Nanobody mutations against a Clostridiales catalase

Target, catalase from a Clostridiales bacterium (possibly a single domain): MNILKKIAKHTMLVTEHRWYVFKLSIKAGIPFRGLIHDLSKFSPIEFVESVKYYNGKRSPINVCIEEKGYSLAWLHHKGINKHHLEYWENCANGTREGAFLPYKYMVEMICDKIAAGMAYNKNSWTTSQPLDYWLNIEKIKPTVVHPAANMYIETVFQNLAEHGIKATINPKYLKQTYNNIAKEFNLTK

Starting nanobody, numbered sequentially along the chain: QVQLVESGGGLVQAGGSLRLSCAASGSTSDIRYMGWYRQAPGKQRDFLAVIHIGGNAYYADSVKGRFTISRDNAKNTAYLQMNSLKVEDTAVYYCAAYDLASPMERYWGQGTQVTVSS

The predicted pose of the binder on its target:
Amino acid sequence: MNILKKIAKHTMLVTEHRWYVFKLSIKAGIPFRGLIHDLSKFSPIEFVESVKYYNGKRSPINVCIEEKGYSLAWLHHKGINKHHLEYWENCANGTREGAFLPYKYMVEMICDKIAAGMAYNKNSWTTSQPLDYWLNIEKIKPTVVHPAANMYIETVFQNLAEHGIKATINPKYLKQTYNNIAKEFNLTK
Amino acid sequence: QVQLVESGGGLVQAGGSLRLSCAASGSTSDIRYMGWYRQAPGKQRDFLAVIHIGGNAYYADSVKGRFTISRDNAKNTAYLQMNSLKVEDTAVYYCAAYDLASPMERYWGQGTQVTVSS
């Protein structure tokens, strides 16, 4: 595949993902976060690497990590995008700990995970897919995550599985659930 | 339905240690979180610690470094190891559980008294 074709296909995939996130973000009441979601993927450090390692089958970041042991695109991406759990990873005190995300970045992350599942599964996607995927990846490759953030993810994805998008991806439910969990963990100031 | 039974409370001198246990029974297959709270006379119930089924724990600042939460998933039991106890740790200690089948509900134990004497 020539370089111009890789540029076009990678750009299409990023734009399609951002469109799914934007549609969900409108429903969730965070349209500005949705609008600017993943714009860093067009920065030179992220874009050039992702085109270089584009193969049409897997994430260019994962291909790069397998070949080089690291990805500059990933390091940049997680370092500036607050909707990623890895942004909130604290490595102080000799341990890796997750911090609790502010509301709008938590909800952007929820939309991002749903959108990724929709794009990957297409017509096979079900409202149970985000929960099933999250619990499965926990067993294989545990993410460093604050227990309150993990409780939010599991609670929201359980409600999505049982009650669907309208009952879950709306500002009232998302905010009430966030505030209730934050209060339980004494994270409200 | 899940039932929680705390044990291991009692009287201990300041500077001492105590280990609380919380055994869960009933429909326990989906208990994702177990936690410990306490309530001193005339005060609201305070969060102390919580542990996820995967082993990740979080502590309130007031007990971090002195208390350790753990769990044995095979026994559906959570533990709270309390070291360097102070008189202000005197309270009724409650176990709580959360599962995915009832994500907005919390199950509570009956409480166990911990008294720290000077």

Every structure here, and every gain, loss or tie, is a computed estimate rather than a measurement.

Step 1. Q: How does the starting nanobody fare with Y98→E and P103→S, both in CDR3? A: The calculation strongly disfavors the pair. Y98 rests against target M151, while P103 only grazes target T155 and Q158. The variant has no reliable pose, so its contacts are unknown. Replacing a ring with a charge beside methionine may be costly, as may loosening the loop.

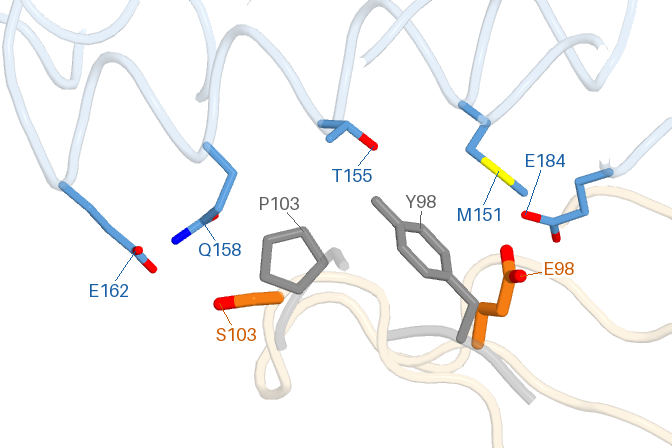
Y98→E and P103→S near target M151, T155 and Q158, with old side chains gray, new ones orange and target residues blue. The close-ups each come from a single predicted structure, whose polar contacts are dashed; the text counts only contacts that most of the models share.

Step 2. Q: What about G54→D in CDR2 with L100→V in CDR3? A: This variant badly underperforms in silico and cannot be placed with confidence. The original residues make only glancing contacts, G54 with target E138 and L100 with target L135, E154, Q158 and E162. Aspartate might repel E138, but neither mutation is tested alone.

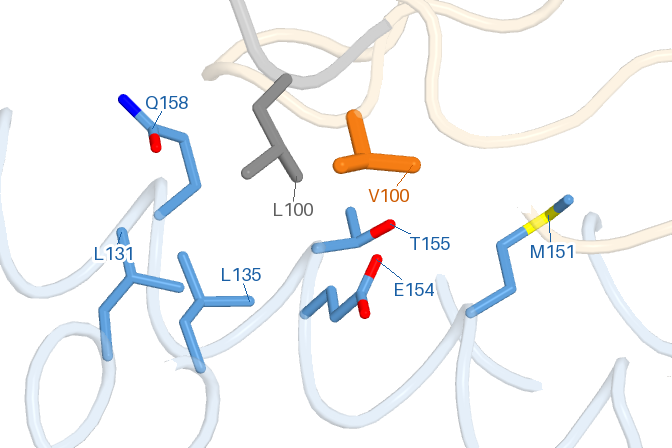
L100→V laid onto the earlier pose, near target L135, E154 and Q158.

Step 3. Q: What follows from R32→A in CDR1 together with Y98→E? A: The pair is heavily disfavored, with no dependable pose. R32 forms salt bridges with target E138 and E154, which alanine cannot make. Losing these, or the Y98 ring against target M151, could explain the result.

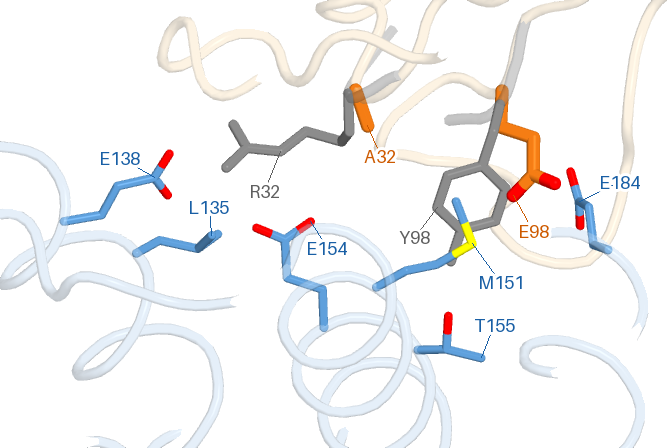
R32→A and Y98→E laid onto the earlier pose, near target E138, M151 and E154.

Step 4. Q: How do R32→Y and the CDR3 mutation R106→H compare with the start? A: They underperform it by a wide margin, and the model finds no convincing pose. R32 pairs with target E138 and E154, and R106 with target E184. Tyrosine is neutral and histidine mostly so, which probably leaves these acids without charged partners.

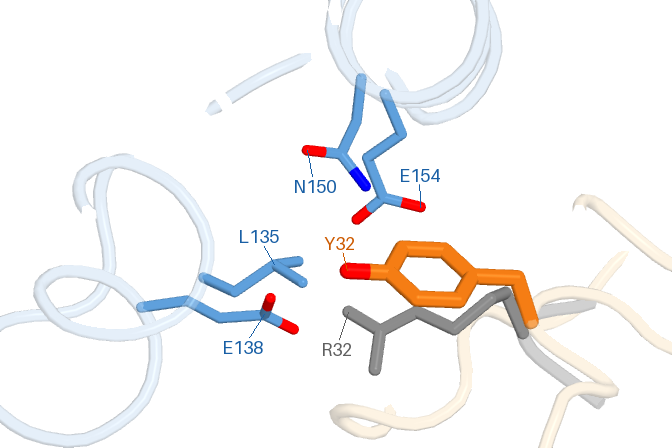
R32→Y laid onto the earlier pose, near target E138 and E154.

Step 5. Q: What happens with V50→P in CDR2 and L100→P? A: The calculation comes out strongly against them and yields no trustworthy pose. V50 packs against target F185, whereas L100 only brushes the target. Proline restricts the backbone and removes its hydrogen-bond donor, so either mutation could distort the binding surface.

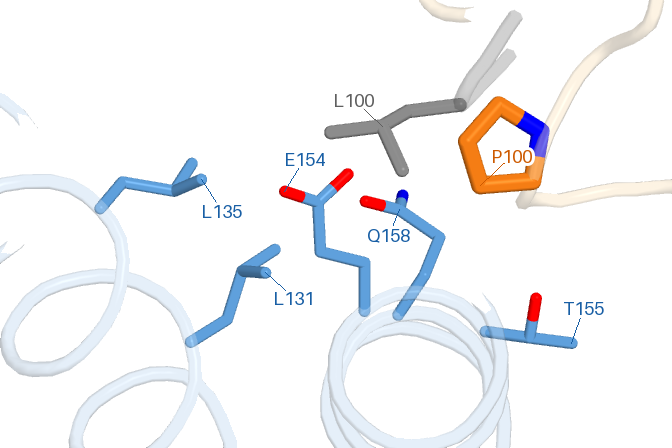
L100→P near target L135, E154 and Q158.

Step 6. Q: What is the effect of N56→S in CDR2 with R106→K? A: The variant outperforms the start in silico and becomes the best design so far. N56 lies against target P147, which the shorter serine scarcely reaches. K106 keeps the salt bridge to target E184 but loses arginine's packing there. Keeping the charge plausibly makes the swap tolerable, though these contacts do not explain the gain.

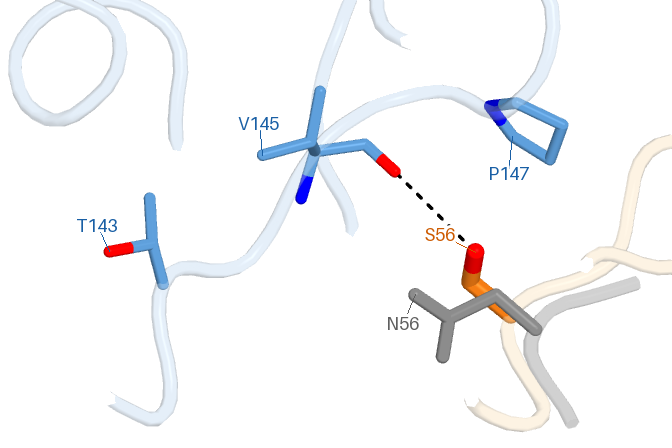
N56→S near target V145 and P147.

Step 7. Q: How does that design respond to Y33→N in CDR1 and K106→D? A: It underperforms severely, and its pose becomes uncertain. Y33 hydrogen-bonds to target N150, E154 and the M151 backbone, and packs on M151 and E154. Asparagine offers no ring for such packing, while aspartate puts a negative charge where K106 pairs with target E184. Either could be responsible.

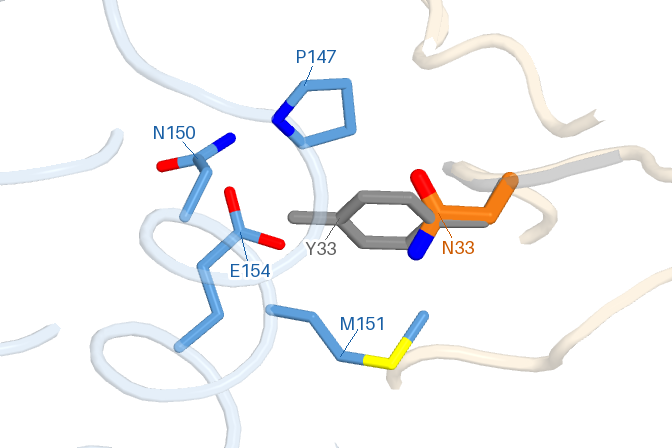
Y33→N laid onto the earlier pose, near target N150, M151 and E154.

Step 8. Q: What does Y58→A in CDR2 do by itself? A: It is strongly favored by the calculation and is carried forward. Y58 packs on target H146, P147, F185 and L187, and alanine keeps only H146 and P147. Elsewhere, framework F47 gains contact with target N186 and V50 with target P147, while Y33 loses its hydrogen bond to target N150. Removing the bulky ring may let its neighbors settle closer to the target.

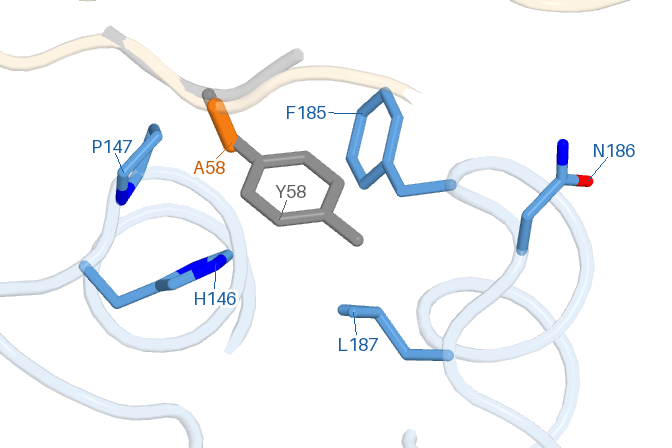
Y58→A near target H146, P147, F185 and L187.

Step 9. Q: How do R32→W and the CDR2 mutation H52→Y fare? A: Both together fall far below the best design so far in silico, with no credible pose. R32 makes its salt bridges to target E138 and E154, and H52 hydrogen-bonds to target E138 and N150. Larger, uncharged rings probably suit this polar patch poorly.

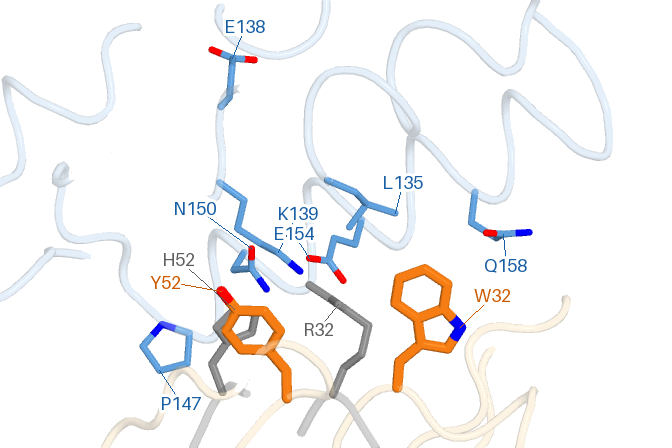
R32→W and H52→Y near target E138, N150 and E154.

Step 10. Q: What comes of A58→Y combined with L100→F? A: The calculation disfavors the combination. Y58 regains target F185 and L187, but F47 loses target N186. L100, by now packed on target M151 and E154, becomes a phenylalanine that only skims target L131, E154 and Q158. H52 also loses its hydrogen bond to target E138, while Y33 gains one to the target N150 backbone. The result fits step 8, although F100 may contribute.

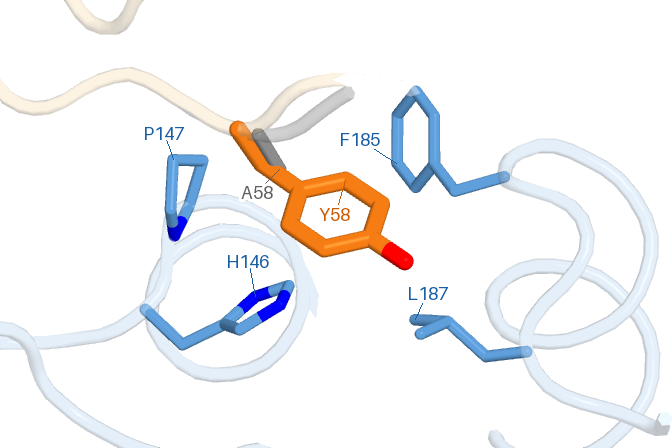
A58→Y near target H146, P147, F185 and L187.

Step 11. Q: Does M104→L in CDR3 make a difference? A: It is essentially neutral in silico, and M104 stays. Both side chains pack on target N180, I181 and E184, suggesting that either medium-sized hydrophobic residue can fill this spot.

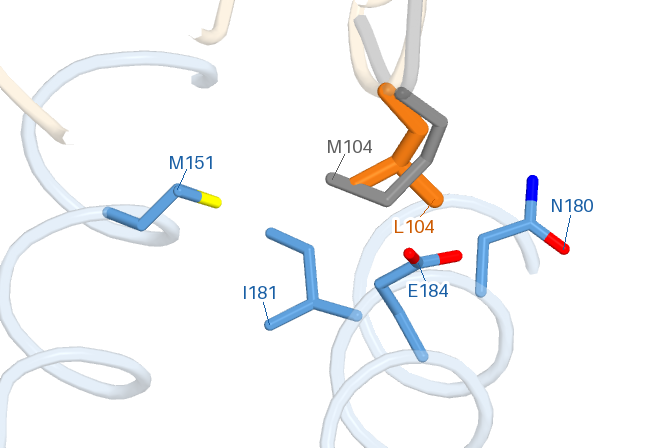
M104→L near target N180, I181 and E184.

Step 12. Q: What about V50→Y with A57→W, both in CDR2? A: The pair is sharply disfavored. Y50 keeps valine's contact with target F185 but loses P147. A57 barely meets target P147, whereas W57 packs on target E97. Y33 loses its hold on target E154 and Y98 its packing on target F185, despite new hydrogen bonds from Y33, H52 and Y98 to the target's P147 backbone, E154 and E184, respectively. The added bulk may shift the nanobody into a poorer fit.

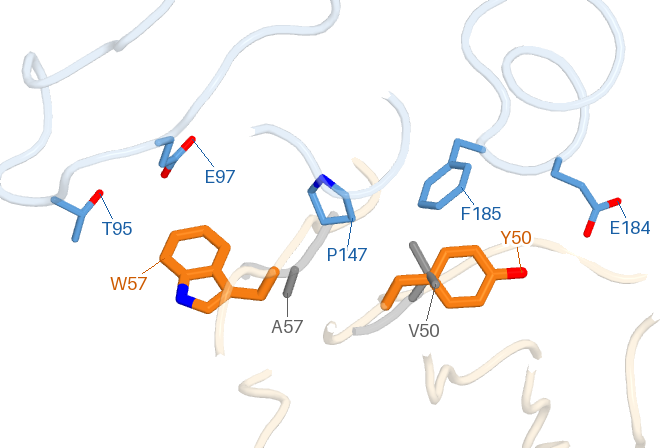
V50→Y and A57→W near target E97, P147 and F185.

Step 13. Q: How does the design fare with Y33→H and S56→E? A: It outperforms the best design so far in silico, and both mutations are kept. Y33 hydrogen-bonds to target E154 and the M151 backbone. H33 bonds to the target P147 backbone instead, still packing on P147 and M151 and trading E154 for N150. E56 replaces serine's hydrogen bond to the target V145 backbone with packing on V145 and P147.

Nearby, R32 gains packing on target E154, H52 switches a hydrogen bond from target E138 to E154, and Y98 bonds to target E184. L100 and M104 lose packing on target E154 and E184, respectively. The smaller ring may give its neighbors better access to E154, but the two mutations cannot be credited separately.

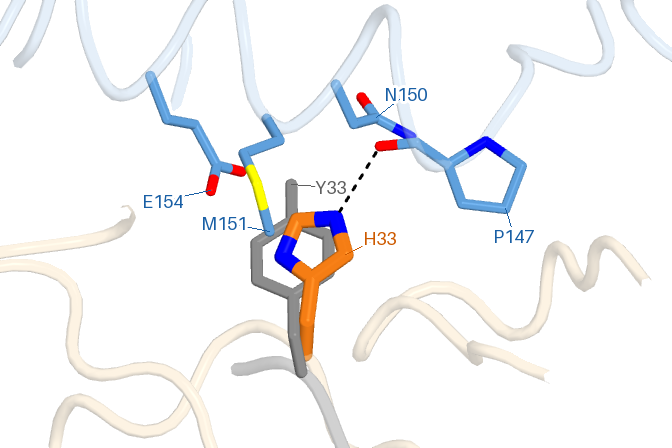
Y33→H near target P147, N150, M151 and E154.

Step 14. Q: What does R32→K do alone? A: The lysine variant underperforms in silico. It still packs on target E154 but loses arginine's salt bridges to E138 and E154, even as L100 gains packing on target E154 and Q158. Positive charge alone seems insufficient, perhaps because arginine's broad guanidinium group can span both acids.

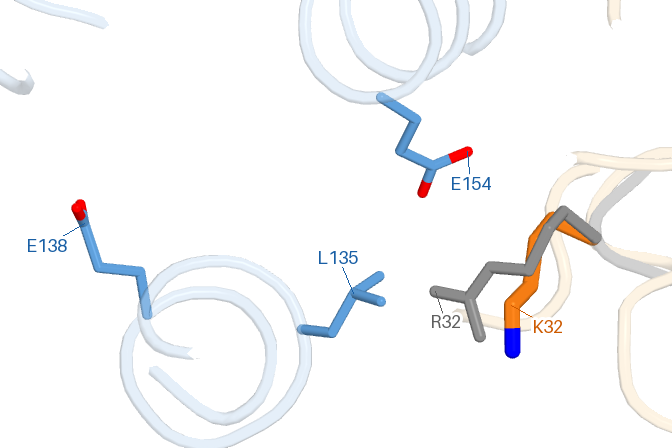
R32→K near target L135, E138 and E154.

Step 15. Q: What results from H52→Y with I53→T in CDR2? A: The calculation strongly disfavors them and gives no reliable pose. H52 hydrogen-bonds to target N150 and E154 and packs on N150, while I53 hardly touches target E138. As in step 9, tyrosine may be too large for this site, though it is never tested alone.

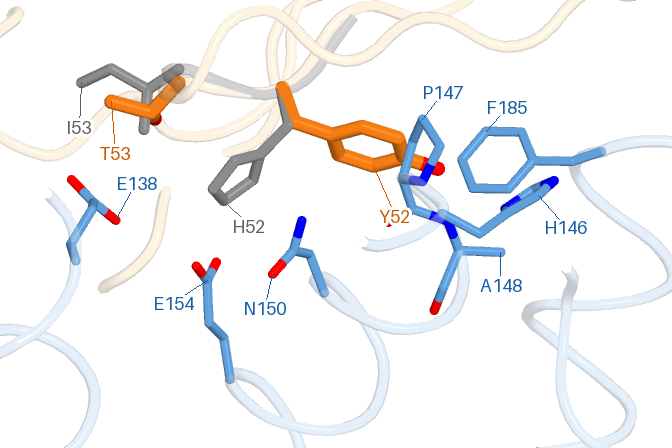
H52→Y and I53→T laid onto the earlier pose, near target E138, N150 and E154.

The best design overall comes from step 13. It carries Y33→H, N56→E, Y58→A and R106→K, has a confidently predicted interface, and far outperforms the start in silico.

Final nanobody: QVQLVESGGGLVQAGGSLRLSCAASGSTSDIRHMGWYRQAPGKQRDFLAVIHIGGEAAYADSVKGRFTISRDNAKNTAYLQMNSLKVEDTAVYYCAAYDLASPMEKYWGQGTQVTVSS

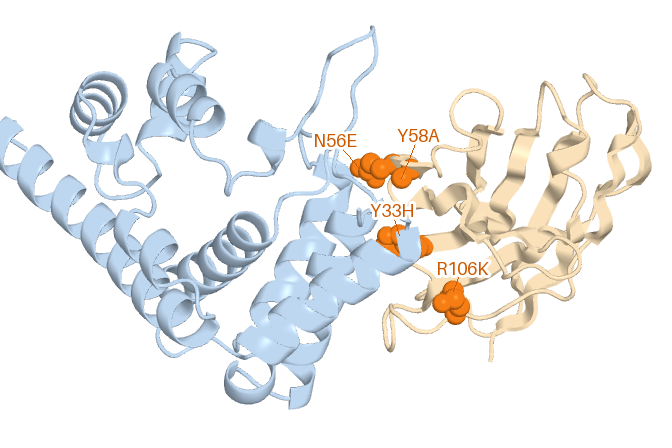
The final complex, with the target pale blue, the nanobody pale orange and side chains that differ from the start as orange spheres.

Against this target, the predictions favor arginine at nanobody position 32, bridging target E138 and E154, with a compact hydrogen-bonding H52 beside target N150 and E154. Target E184 is met by a positive residue at 106 and by hydrogen bonds from Y98 and framework Y37.

The modelled packing centers on target P147, M151 and F185. The best design covers them with rings at nanobody positions 33, 47 and 98, a modest V50 and a small residue at 58, the clearest single gain. E56 lies along target V145 and P147, and methionine or leucine at 104 suits target N180 and I181.

The predictions argue against replacing R32, even with lysine, and against tyrosine at 58. On the weaker evidence of paired mutations, they also disfavor acids at 54, 98 or 106, large rings at 50, 52 or 57, and proline at 50 or 100.